# Fitting an antibody to an acidic face of TsaE

How can a protein grip a surface crowded with carboxylates? Charged groups must be paid for any water they lose, while the nonpolar side chains between them need close-fitting cover. This is the problem posed by a largely helical site on TsaE, a tRNA threonylcarbamoyladenosine biosynthesis protein from a Chloroflexota bacterium.

Target sequence: MGTVHLEITTHSPEQTQEVGSSLGKLARIGDSIFLIGNLGAGKTCFTQGFAWGTGFDGYASSPSFVLVKEYDGRLKVYHIDFYRLDNIEEISELGIDDMMEEGVCVIEWADKAFDSLPQEHLLISFEHLAENERCLRFEPNGNRYQYITDKMREKWNSQ

Starting antibody Fv: VH: QVQLVESGPALVKPTQTLTLTCSFSGFSLLFKYMSVSWIRQPPGKALEWLALIRFIGKKDYSSSLKTRLTISKDTSKSQVVLTMTNMDPVDTATYYCARNKRKFKRRASYFALWGRGTLVTVSS VL: QPVLTQPPSASGTPGQRVTISCSGSSSDFGRFGVSWYQQVPGTAPKLLIYGNDQRPSGVPDRFSGSKSATSASLAISGLQSEDEADYYCAARVDRRRRPYVFGGGTKLTVL

The predicted pose of the binder on its target:
């Protein structure tokens, strides 16, 4: 249980995408964004917005069967999903540090493999509150991620 | 499960160029994102790292051999190729390919999976 | 200018504990995790330890590793006859010289 620094409630899939887009506009090469939460909680919806926020003009979808999808914005977005990964040892194959040299990593179900993932990251937890309501809880780990969380708070939380 | 198999000539004459291929069986969708090294071992001697290729195109070579080595990766064939020029009898060795794995914790980088090796003899 | 130094040989009797050292000659030795490999004659090397002290799945817990700033050790407790093999350490030493280097190897004899 980490320290929640920012909490955003969204009231539609479009609003979840808007939160994602705000973060994507802030993204820099080397950023690592971890998304956790149950199926249908909005992680892929958020990632679509994130990719649009980087300037990618296509559609994102869950990479669960292929493990990794790439979106070309102003920087490369590596969209990674560990949901269907049965052999956690295979994560060491993935070369995430190399991906971070060229772009950003957005990792769904990251809690399955924290030991193999960067220690500094932004963790976003998704909770289903109601049919059209989601709670997104931001937990920054590292100075870079504290900075981007502060920028997100300025936009999304007047308090 | 992914397995690695080295292939190439068993005998090479001095001054010739050696080409070795590391083929991956049990193909994984992750091959594009894998890093691979070549390592050799002369008979009765220690292991010697030769080269590494990472998925982003970065290549690293043994400093003593870098002018003689070229490593490349063909994702469509699931292969990594090593070329070594101007072979000499001292280059007689078993040549291995190995899969590099990395973990952020403890800054670990290691050779997790090895092929069985292929003996290359350099002789007239 | 050897980078990773191992004793050329070590020995022990069944049931004993044996340690094999691996010494680095530069400050860069402390930057990166050390790995250890077992090689039974005529076979490919096998990973025993990575990241100084981590055992991959399938490696018996009688194999253990440790590291200081300039030295690493592989320990084998409860020595068995099948542990007779060559043992190698490996690490990155310096980004400017070469990214990976192996120690010279240690031949372990089980008496």

All structures here are computed, so every effect on binding is a prediction rather than a measurement. H: and L: mark the antibody's heavy and light chains, each numbered sequentially, and unprefixed residues belong to the target. Each variant is built on and compared with the working design, the best so far.

## H:p.Leu29Ser and H:p.Ile56Arg

H:Leu29 in CDR-H1 rests on Val66, and H:Ile56 in CDR-H2 lies against Asp98, Glu101 and Glu102. Can you say whether the mutated antibody is predicted to attach better?

Yes, it is, and this becomes the working design. H:Ser29 has no lasting contact, but H:Arg56 forms salt bridges with Glu70 and Glu102 despite nearby Lys76, and H:Lys58 also reaches Glu102. A cation probably suits this acidic rim better than a hydrocarbon.

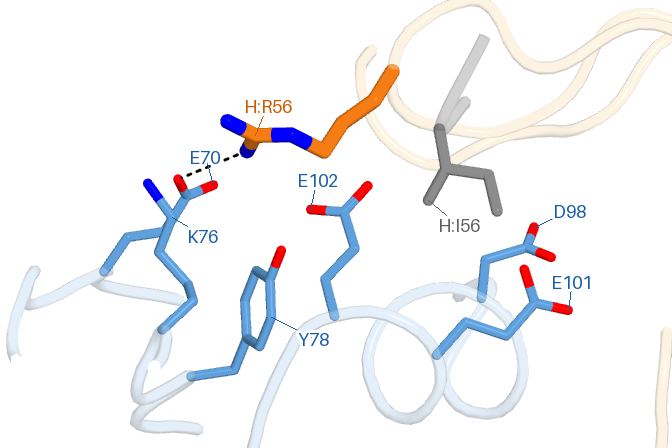
H:p.Ile56Arg among Glu70, Lys76 and Glu102, with the old side chain gray, the new one orange and target residues blue. The close-ups each come from a single predicted structure, whose polar contacts are dashed; the text counts only contacts that most of the models share.

## H:p.Lys32Val, H:p.Arg54Leu and H:p.Arg102Ser

H:Lys32 pairs with Glu70, H:Arg54 with Asp98 and Glu101, and H:Arg102 in CDR-H3 with Asp97 and Asp98. Would you tag this variant's predicted binding better, worse or tied?

Much worse. No reliable pose emerges, plausibly because all three heavy-chain loops lose a charge partner for the target at once.

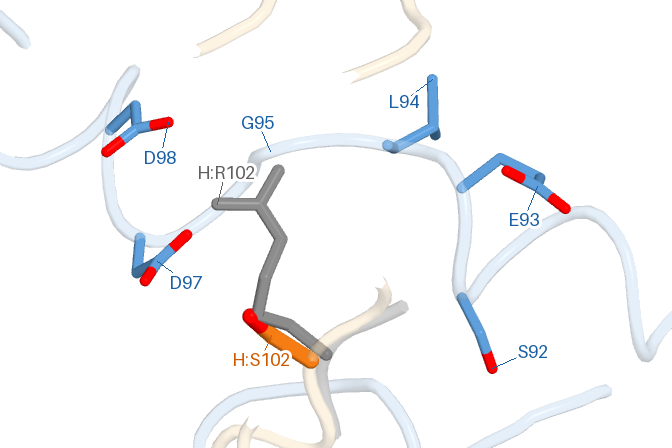
H:p.Arg102Ser near Ser92, Asp97 and Asp98, overlaid on the earlier pose.

## H:p.Phe55Leu and H:p.Arg102His

H:Phe55 covers Tyr78, Asp98 and Met99. H:Arg102 has its aspartate bridges and a backbone hydrogen bond to Ser92. Do these mutations impair modeled binding?

No, they improve it, and both are kept. H:Leu55 touches the same residues, while H:His102 keeps the backbone bond and leans on Asp97 without salt bridges. The contacts do not explain the gain.

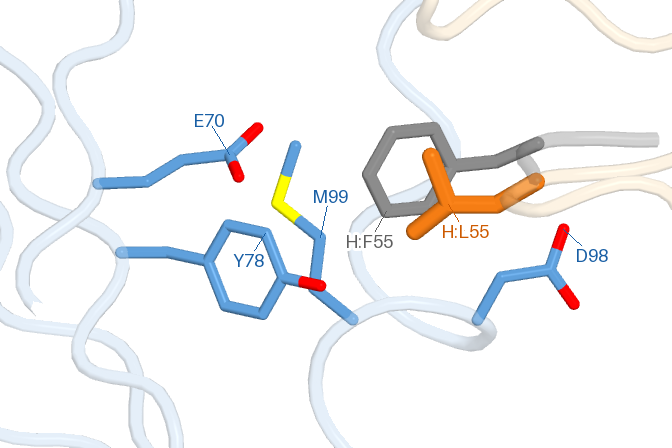
H:p.Phe55Leu beside Tyr78, Asp98 and Met99.

## H:p.Tyr33Phe, H:p.Leu55Ile, H:p.Arg56Ser and H:p.Lys58Gly

H:Tyr33 sits on Val68, Leu94 and Met99 and hydrogen-bonds to Glu70. H:Leu55 shares Met99, while H:Arg56 and H:Lys58 engage Glu70, Glu101 and Glu102 between them. Does this variant retain less predicted affinity?

Yes, far less, and it cannot be placed with confidence. Losing a hydroxyl and two cations likely leaves these glutamates short of partners.

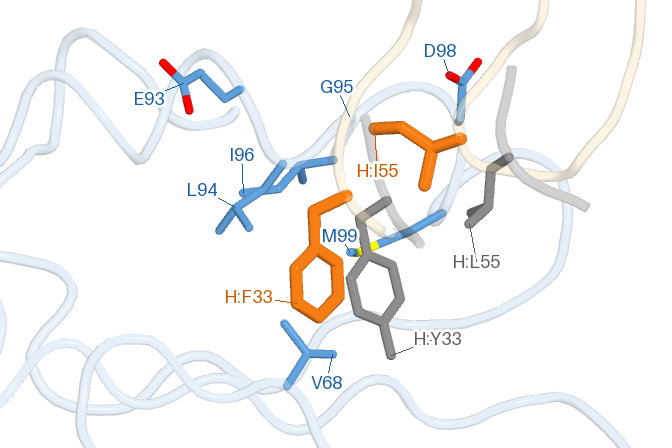
H:p.Tyr33Phe and H:p.Leu55Ile near Val68, Leu94 and Met99, overlaid on the earlier pose.

## H:p.Lys32Arg, H:p.Met34Arg and H:p.Arg99Ser

H:Lys32 bridges to Glu70. H:Met34 only grazes Glu93, which pairs with H:Arg99. Is predicted binding impaired by these mutations?

Not at all; it is enhanced, and all three carry forward. H:Arg32 keeps the Glu70 bridge, and H:Arg34 takes over Glu93 as H:Ser99 lets go. CDR-H1 may offer a better approach to that carboxylate.

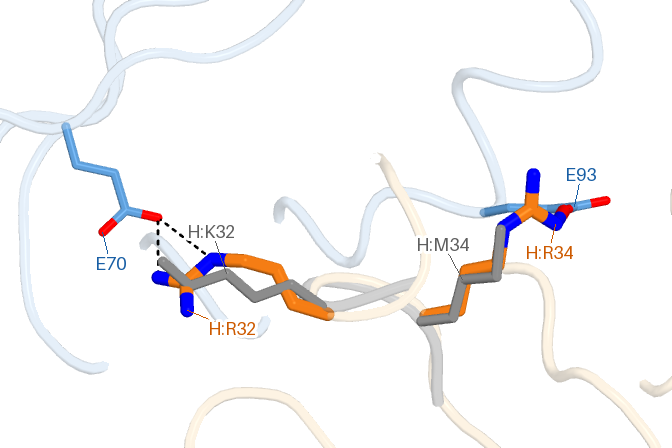
H:p.Met34Arg and H:p.Lys32Arg with Glu93 and Glu70.

## H:p.Leu30Met, H:p.Arg32Leu and H:p.Ser99Tyr

H:Leu30 nestles against Leu67 and Leu94, H:Arg32 pairs with Glu70, and H:Ser99 has no regular partner. Would you expect the variant to attach better?

No, it is predicted to attach far less well, with no trustworthy pose. Leucine cannot replace the salt bridge, and the bulky tyrosine may crowd its neighbors.

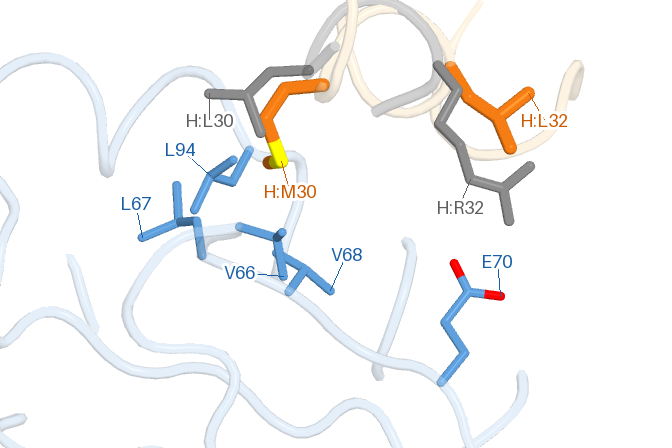
H:p.Leu30Met and H:p.Arg32Leu near Leu67, Glu70 and Leu94, overlaid on the earlier pose.

## H:p.Tyr33Ala, H:p.Arg34Phe, H:p.Lys103Phe and H:p.Phe104Tyr

H:Tyr33 spans Val68, Glu70, Leu94 and Met99. H:Arg34 pairs with Glu93 and H:Lys103 with Glu89, while H:Phe104 lies among Ile96, Asp97, Met100, Leu117 and Pro118. Is modeled binding better, worse or tied?

Far worse, and the pose is unresolved. One ring and two charges disappear, and another ring brings a hydroxyl into mostly nonpolar surroundings. Any of these could contribute.

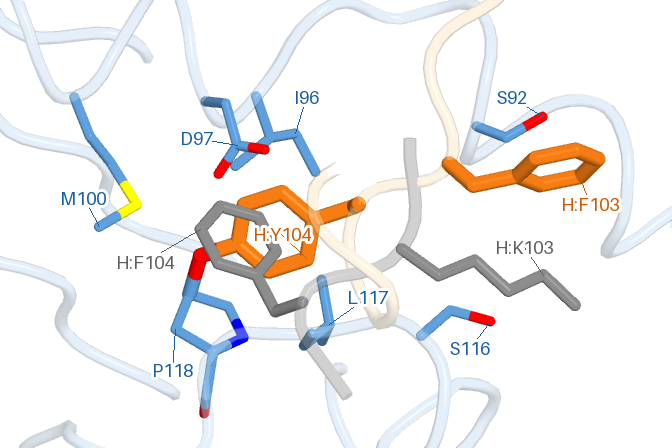
H:p.Phe104Tyr and H:p.Lys103Phe near Ser92, Ile96, Met100 and Leu117.

## H:p.Tyr33Leu, H:p.Ser99Pro and H:p.Phe104Pro

H:Tyr33 covers the patch around Leu94 and H:Phe104 the one around Ile96, while H:Ser99 holds nothing steadily. Do these mutations impair predicted binding?

Yes, severely, and no dependable complex forms in the model. Both rings are gone, and the prolines may distort CDR-H3.

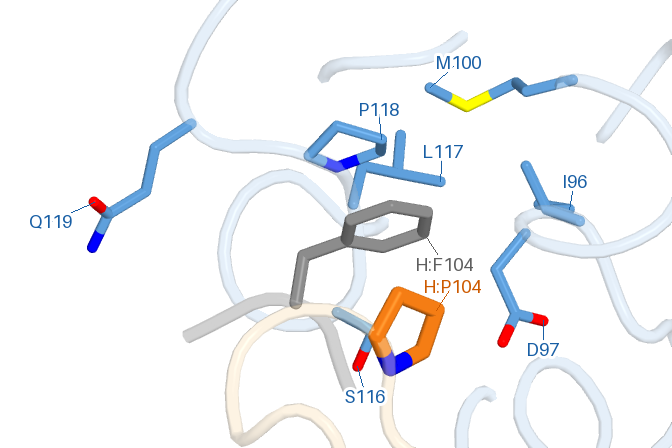
H:p.Phe104Pro near Ile96, Met100, Leu117 and Pro118.

## H:p.Arg106Tyr, H:p.Ala112Gly, L:p.Phe29Leu and L:p.Asp94Ser

These residues, in CDR-H3, CDR-L1 and CDR-L3, make no consistent contact with the target. Does the variant retain less computed affinity?

No, it holds more and becomes the working design. Of the new residues only H:Tyr106 engages the target, lying against Asp115 and hydrogen-bonding to it. H:Phe104 also gains Ser116, H:Lys105 gains Gln119 and H:Tyr33 gains Tyr78. The loop may be better seated, though no single mutation can be credited.

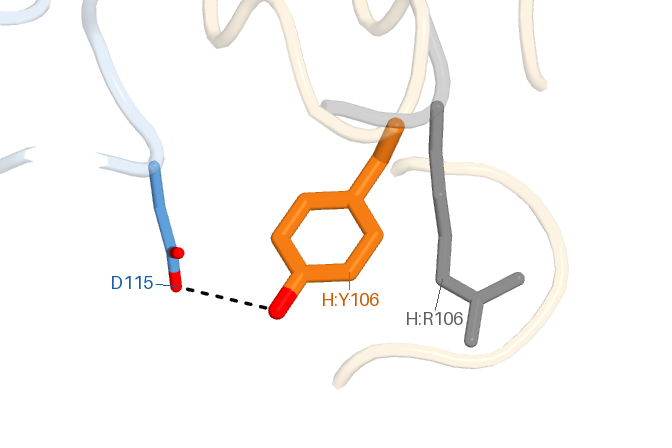
H:p.Arg106Tyr beside Asp115.

## H:p.Arg56Trp and H:p.Lys58Arg

H:Arg56 pairs with Glu102 close to the like-charged Lys76, and H:Lys58 pairs with Glu101. Is modeled binding impaired by these mutations?

Yes, it is impaired. H:Trp56 lies against Lys76 and Glu102 and hydrogen-bonds to Tyr78, and H:Arg58 bridges both glutamates. These gains may not repay the lost cation and H:Tyr106's release of Asp115.

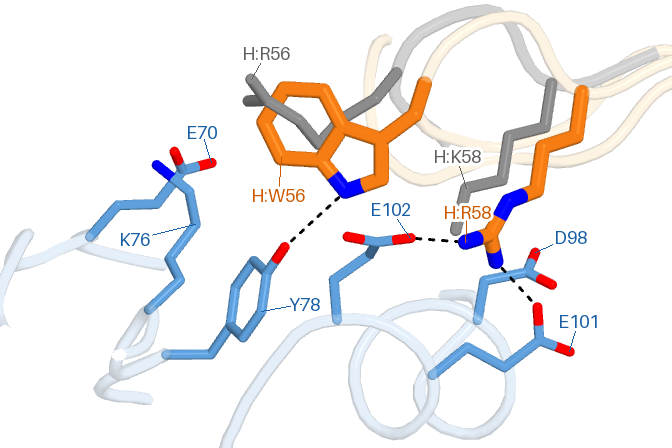
H:p.Arg56Trp and H:p.Lys58Arg near Lys76, Tyr78, Glu101 and Glu102.

## H:p.Leu55Ile and H:p.Tyr106Asn

H:Leu55 touches Tyr78, Asp98 and Met99, and H:Tyr106 holds Asp115. Can you say whether this variant should attach better?

No, the prediction is that it attaches less well. H:Ile55 misses Tyr78, and H:Asn106 loses Asp115. Isoleucine's earlier branching and asparagine's shorter length probably limit their reach.

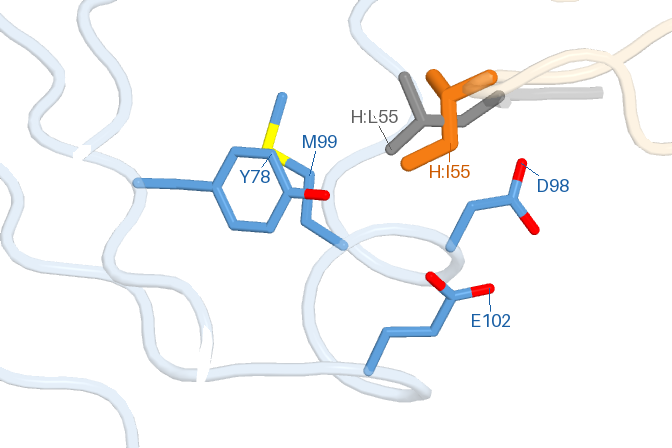
H:p.Leu55Ile beside Tyr78, Asp98 and Met99.

## H:p.Phe104Lys and H:p.Lys105His

H:Phe104 fills the patch around Ile96, and H:Lys105 forms a salt bridge with Asp115 and touches Gln119. Both make backbone hydrogen bonds to Asp115. Which tag fits predicted binding: better, worse or tie?

Worse, by a wide margin. H:Lys104 merely brushes Gly30, Asp97 and Met100, H:His105 moves to Glu120, and the Asp115 bonds vanish. Even on an acidic target, a cation seems a poor substitute for a ring on nonpolar ground.

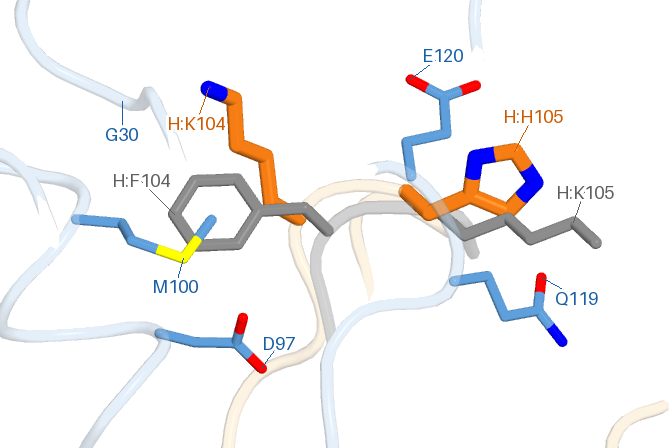
H:p.Phe104Lys and H:p.Lys105His near Asp97, Met100 and Glu120, with the earlier binder overlaid on the new pose.

## H:p.Arg32Asn, H:p.Tyr33Glu, H:p.Phe104Leu and H:p.Lys105Ile

H:Arg32 and H:Tyr33 both bond to Glu70, H:Phe104 covers Ile96 and Leu117, and H:Lys105 pairs with Asp115. Do these mutations impair computed binding?

Yes, greatly, leaving no credible pose. Besides the loss of both rings and two cations, the new glutamate would likely repel Glu70.

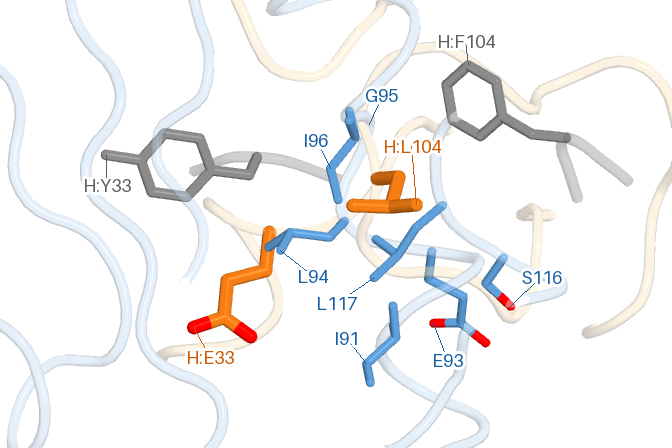
H:p.Phe104Leu and H:p.Tyr33Glu near Leu94, Ile96 and Leu117, overlaid on the earlier pose.

## H:p.Tyr33Leu, H:p.Leu55Ile and L:p.Arg98Tyr

H:Tyr33 and H:Leu55 share Tyr78 and Met99, while L:Arg98 in CDR-L3 bridges Asp97, Asp98 and Glu101. Does this variant retain less predicted affinity?

Yes, much less. H:Leu33 keeps only Val68 and Leu94, H:Ile55 misses Tyr78, and H:Tyr106 leaves Asp115. L:Tyr98 hydrogen-bonds to Glu101 but cannot offset the acidic cluster's charge. New bridges from H:Arg56 and H:Lys58 apparently fail to compensate.

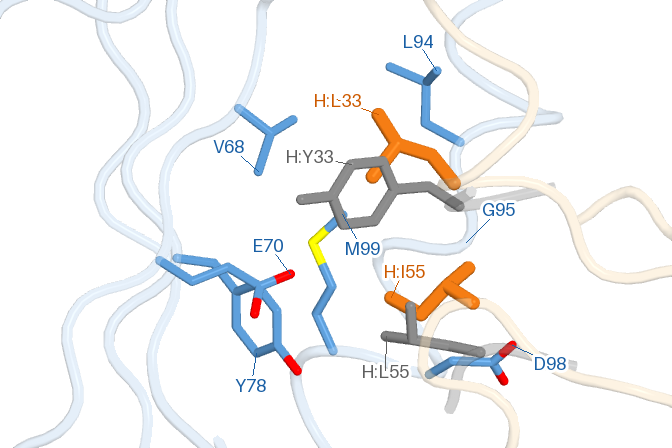
H:p.Tyr33Leu and H:p.Leu55Ile near Val68, Glu70, Tyr78 and Met99.

## H:p.Ser29Thr, H:p.Leu30Tyr, H:p.Tyr106Leu and H:p.Leu113Ser

H:Ser29 skims Val66 and H:Leu113 skims Glu93. H:Leu30 contacts Leu67 and Leu94, and H:Tyr106 bonds to Asp115. Is predicted binding impaired here?

Yes, it is. Both glancing contacts persist, but H:Tyr30 loses Leu94, and H:Leu106, having no hydroxyl, loses Asp115. Either loss could account for the decline.

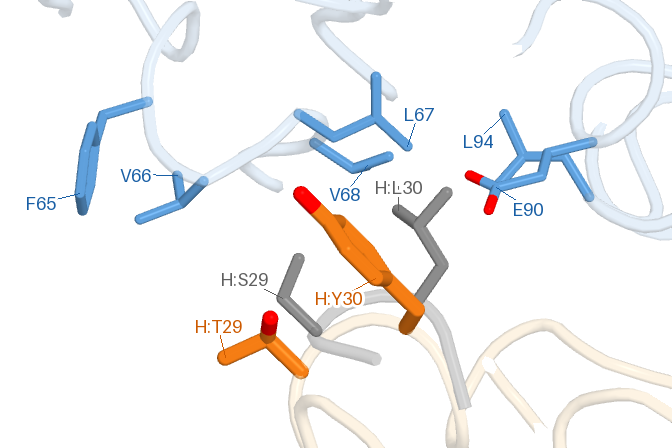
H:p.Leu30Tyr and H:p.Ser29Thr near Val66, Leu67 and Leu94.

## H:p.Leu55Phe, H:p.Ser99Arg, H:p.His102Phe and H:p.Lys105Ser

H:Leu55 covers Tyr78, Asp98 and Met99, and H:Ser99 now grazes Glu93. H:His102 contacts Ser92 and Asp97, and H:Lys105 pairs with Asp115. Would you expect better attachment after these mutations?

No, modeled attachment is far weaker. Both phenylalanines keep their predecessors' contacts, H:Arg99 bridges to Glu93, and H:Ser105 trades its salt bridge for hydrogen bonds. H:Tyr33 loses some packing, and H:Ser35 its hydrogen bond to Asp98. These shifts do not readily explain so large a drop.

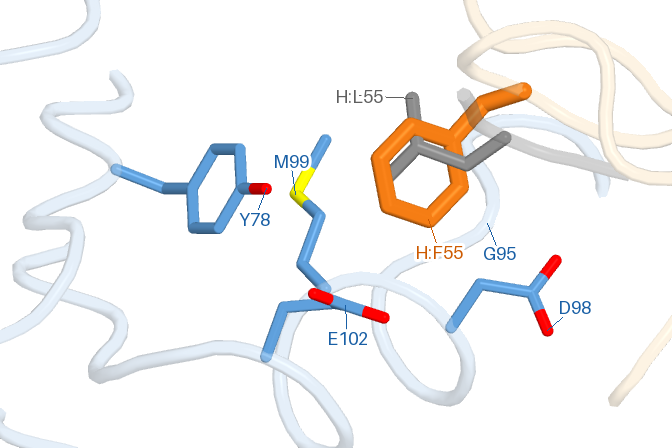
H:p.Leu55Phe beside Tyr78, Asp98 and Met99.

## H:p.Arg34Glu, H:p.Ser35Gly, H:p.Ser99Val and H:p.Lys105Gln

H:Arg34 bridges Glu90 and Glu93, H:Ser35 hydrogen-bonds to Asp98, H:Ser99 brushes Glu93, and H:Lys105 pairs with Asp115. Would you tag predicted binding better, worse or tied?

Far worse. The antibody adopts a different pose, in which H:Gln105 just reaches Val68 and Glu70 and the other new residues hold nothing steadily. Reversing a charge opposite two glutamates probably disfavors the original fit.

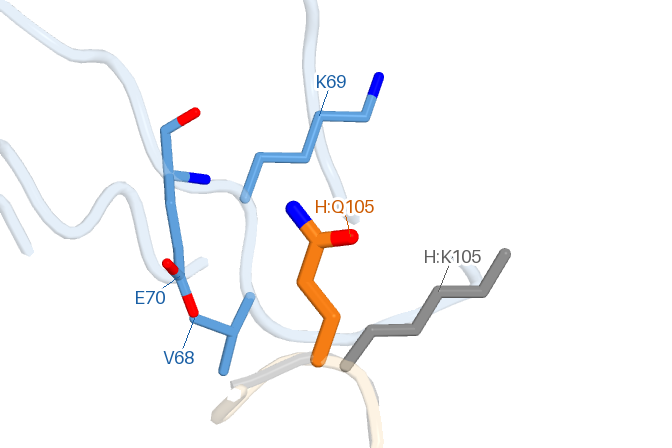
H:p.Lys105Gln near Val68, Lys69 and Glu70, with the earlier binder overlaid on the new pose.

## What this target asks of a binder

The best design is the variant that introduces H:Tyr106, together with the mutations kept before it. It has a confidently modeled interface and is predicted to bind far better than the starting antibody.

Final sequences: VH: QVQLVESGPALVKPTQTLTLTCSFSGFSSLFRYRSVSWIRQPPGKALEWLALIRLRGKKDYSSSLKTRLTISKDTSKSQVVLTMTNMDPVDTATYYCASNKHKFKYRASYFGLWGRGTLVTVSS VL: QPVLTQPPSASGTPGQRVTISCSGSSSDLGRFGVSWYQQVPGTAPKLLIYGNDQRPSGVPDRFSGSKSATSASLAISGLQSEDEADYYCAARVSRRRRPYVFGGGTKLTVL

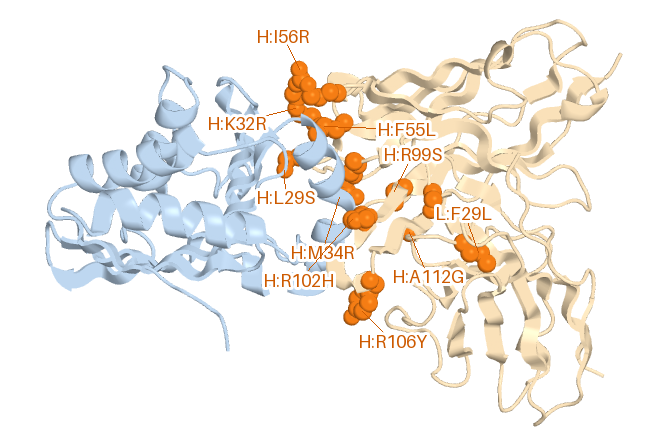
The final complex, with the target pale blue, the binder pale orange and side chains that differ from the start as orange spheres.

The predictions favor two aromatic anchors: H:Tyr33 over Val68, Leu94 and Met99, with its hydroxyl toward Glu70, and H:Phe104 among Ile96, Met100, Leu117 and Pro118. Every variant replacing either fares far worse, though always alongside other mutations. H:Leu30 and H:Leu55 extend the nonpolar cover.

Around these anchors, the models favor cations facing particular carboxylates: H:Arg32 at Glu70, H:Arg34 at Glu90 and Glu93, and H:Lys101 and H:Lys103 at Glu89. H:Arg54, H:Arg56, H:Lys58 and L:Arg98 serve the acids from Asp97 to Glu102, while H:Lys105 and the hydrogen-bonding H:Tyr106 hold Asp115.

Positive charge is not needed everywhere, since improved variants drop arginines at H:99, H:102 and H:106. The predictions argue against putting acids opposite the glutamates, removing several salt bridges together, using isoleucine at H:55, or replacing either anchor ring with a smaller or charged side chain.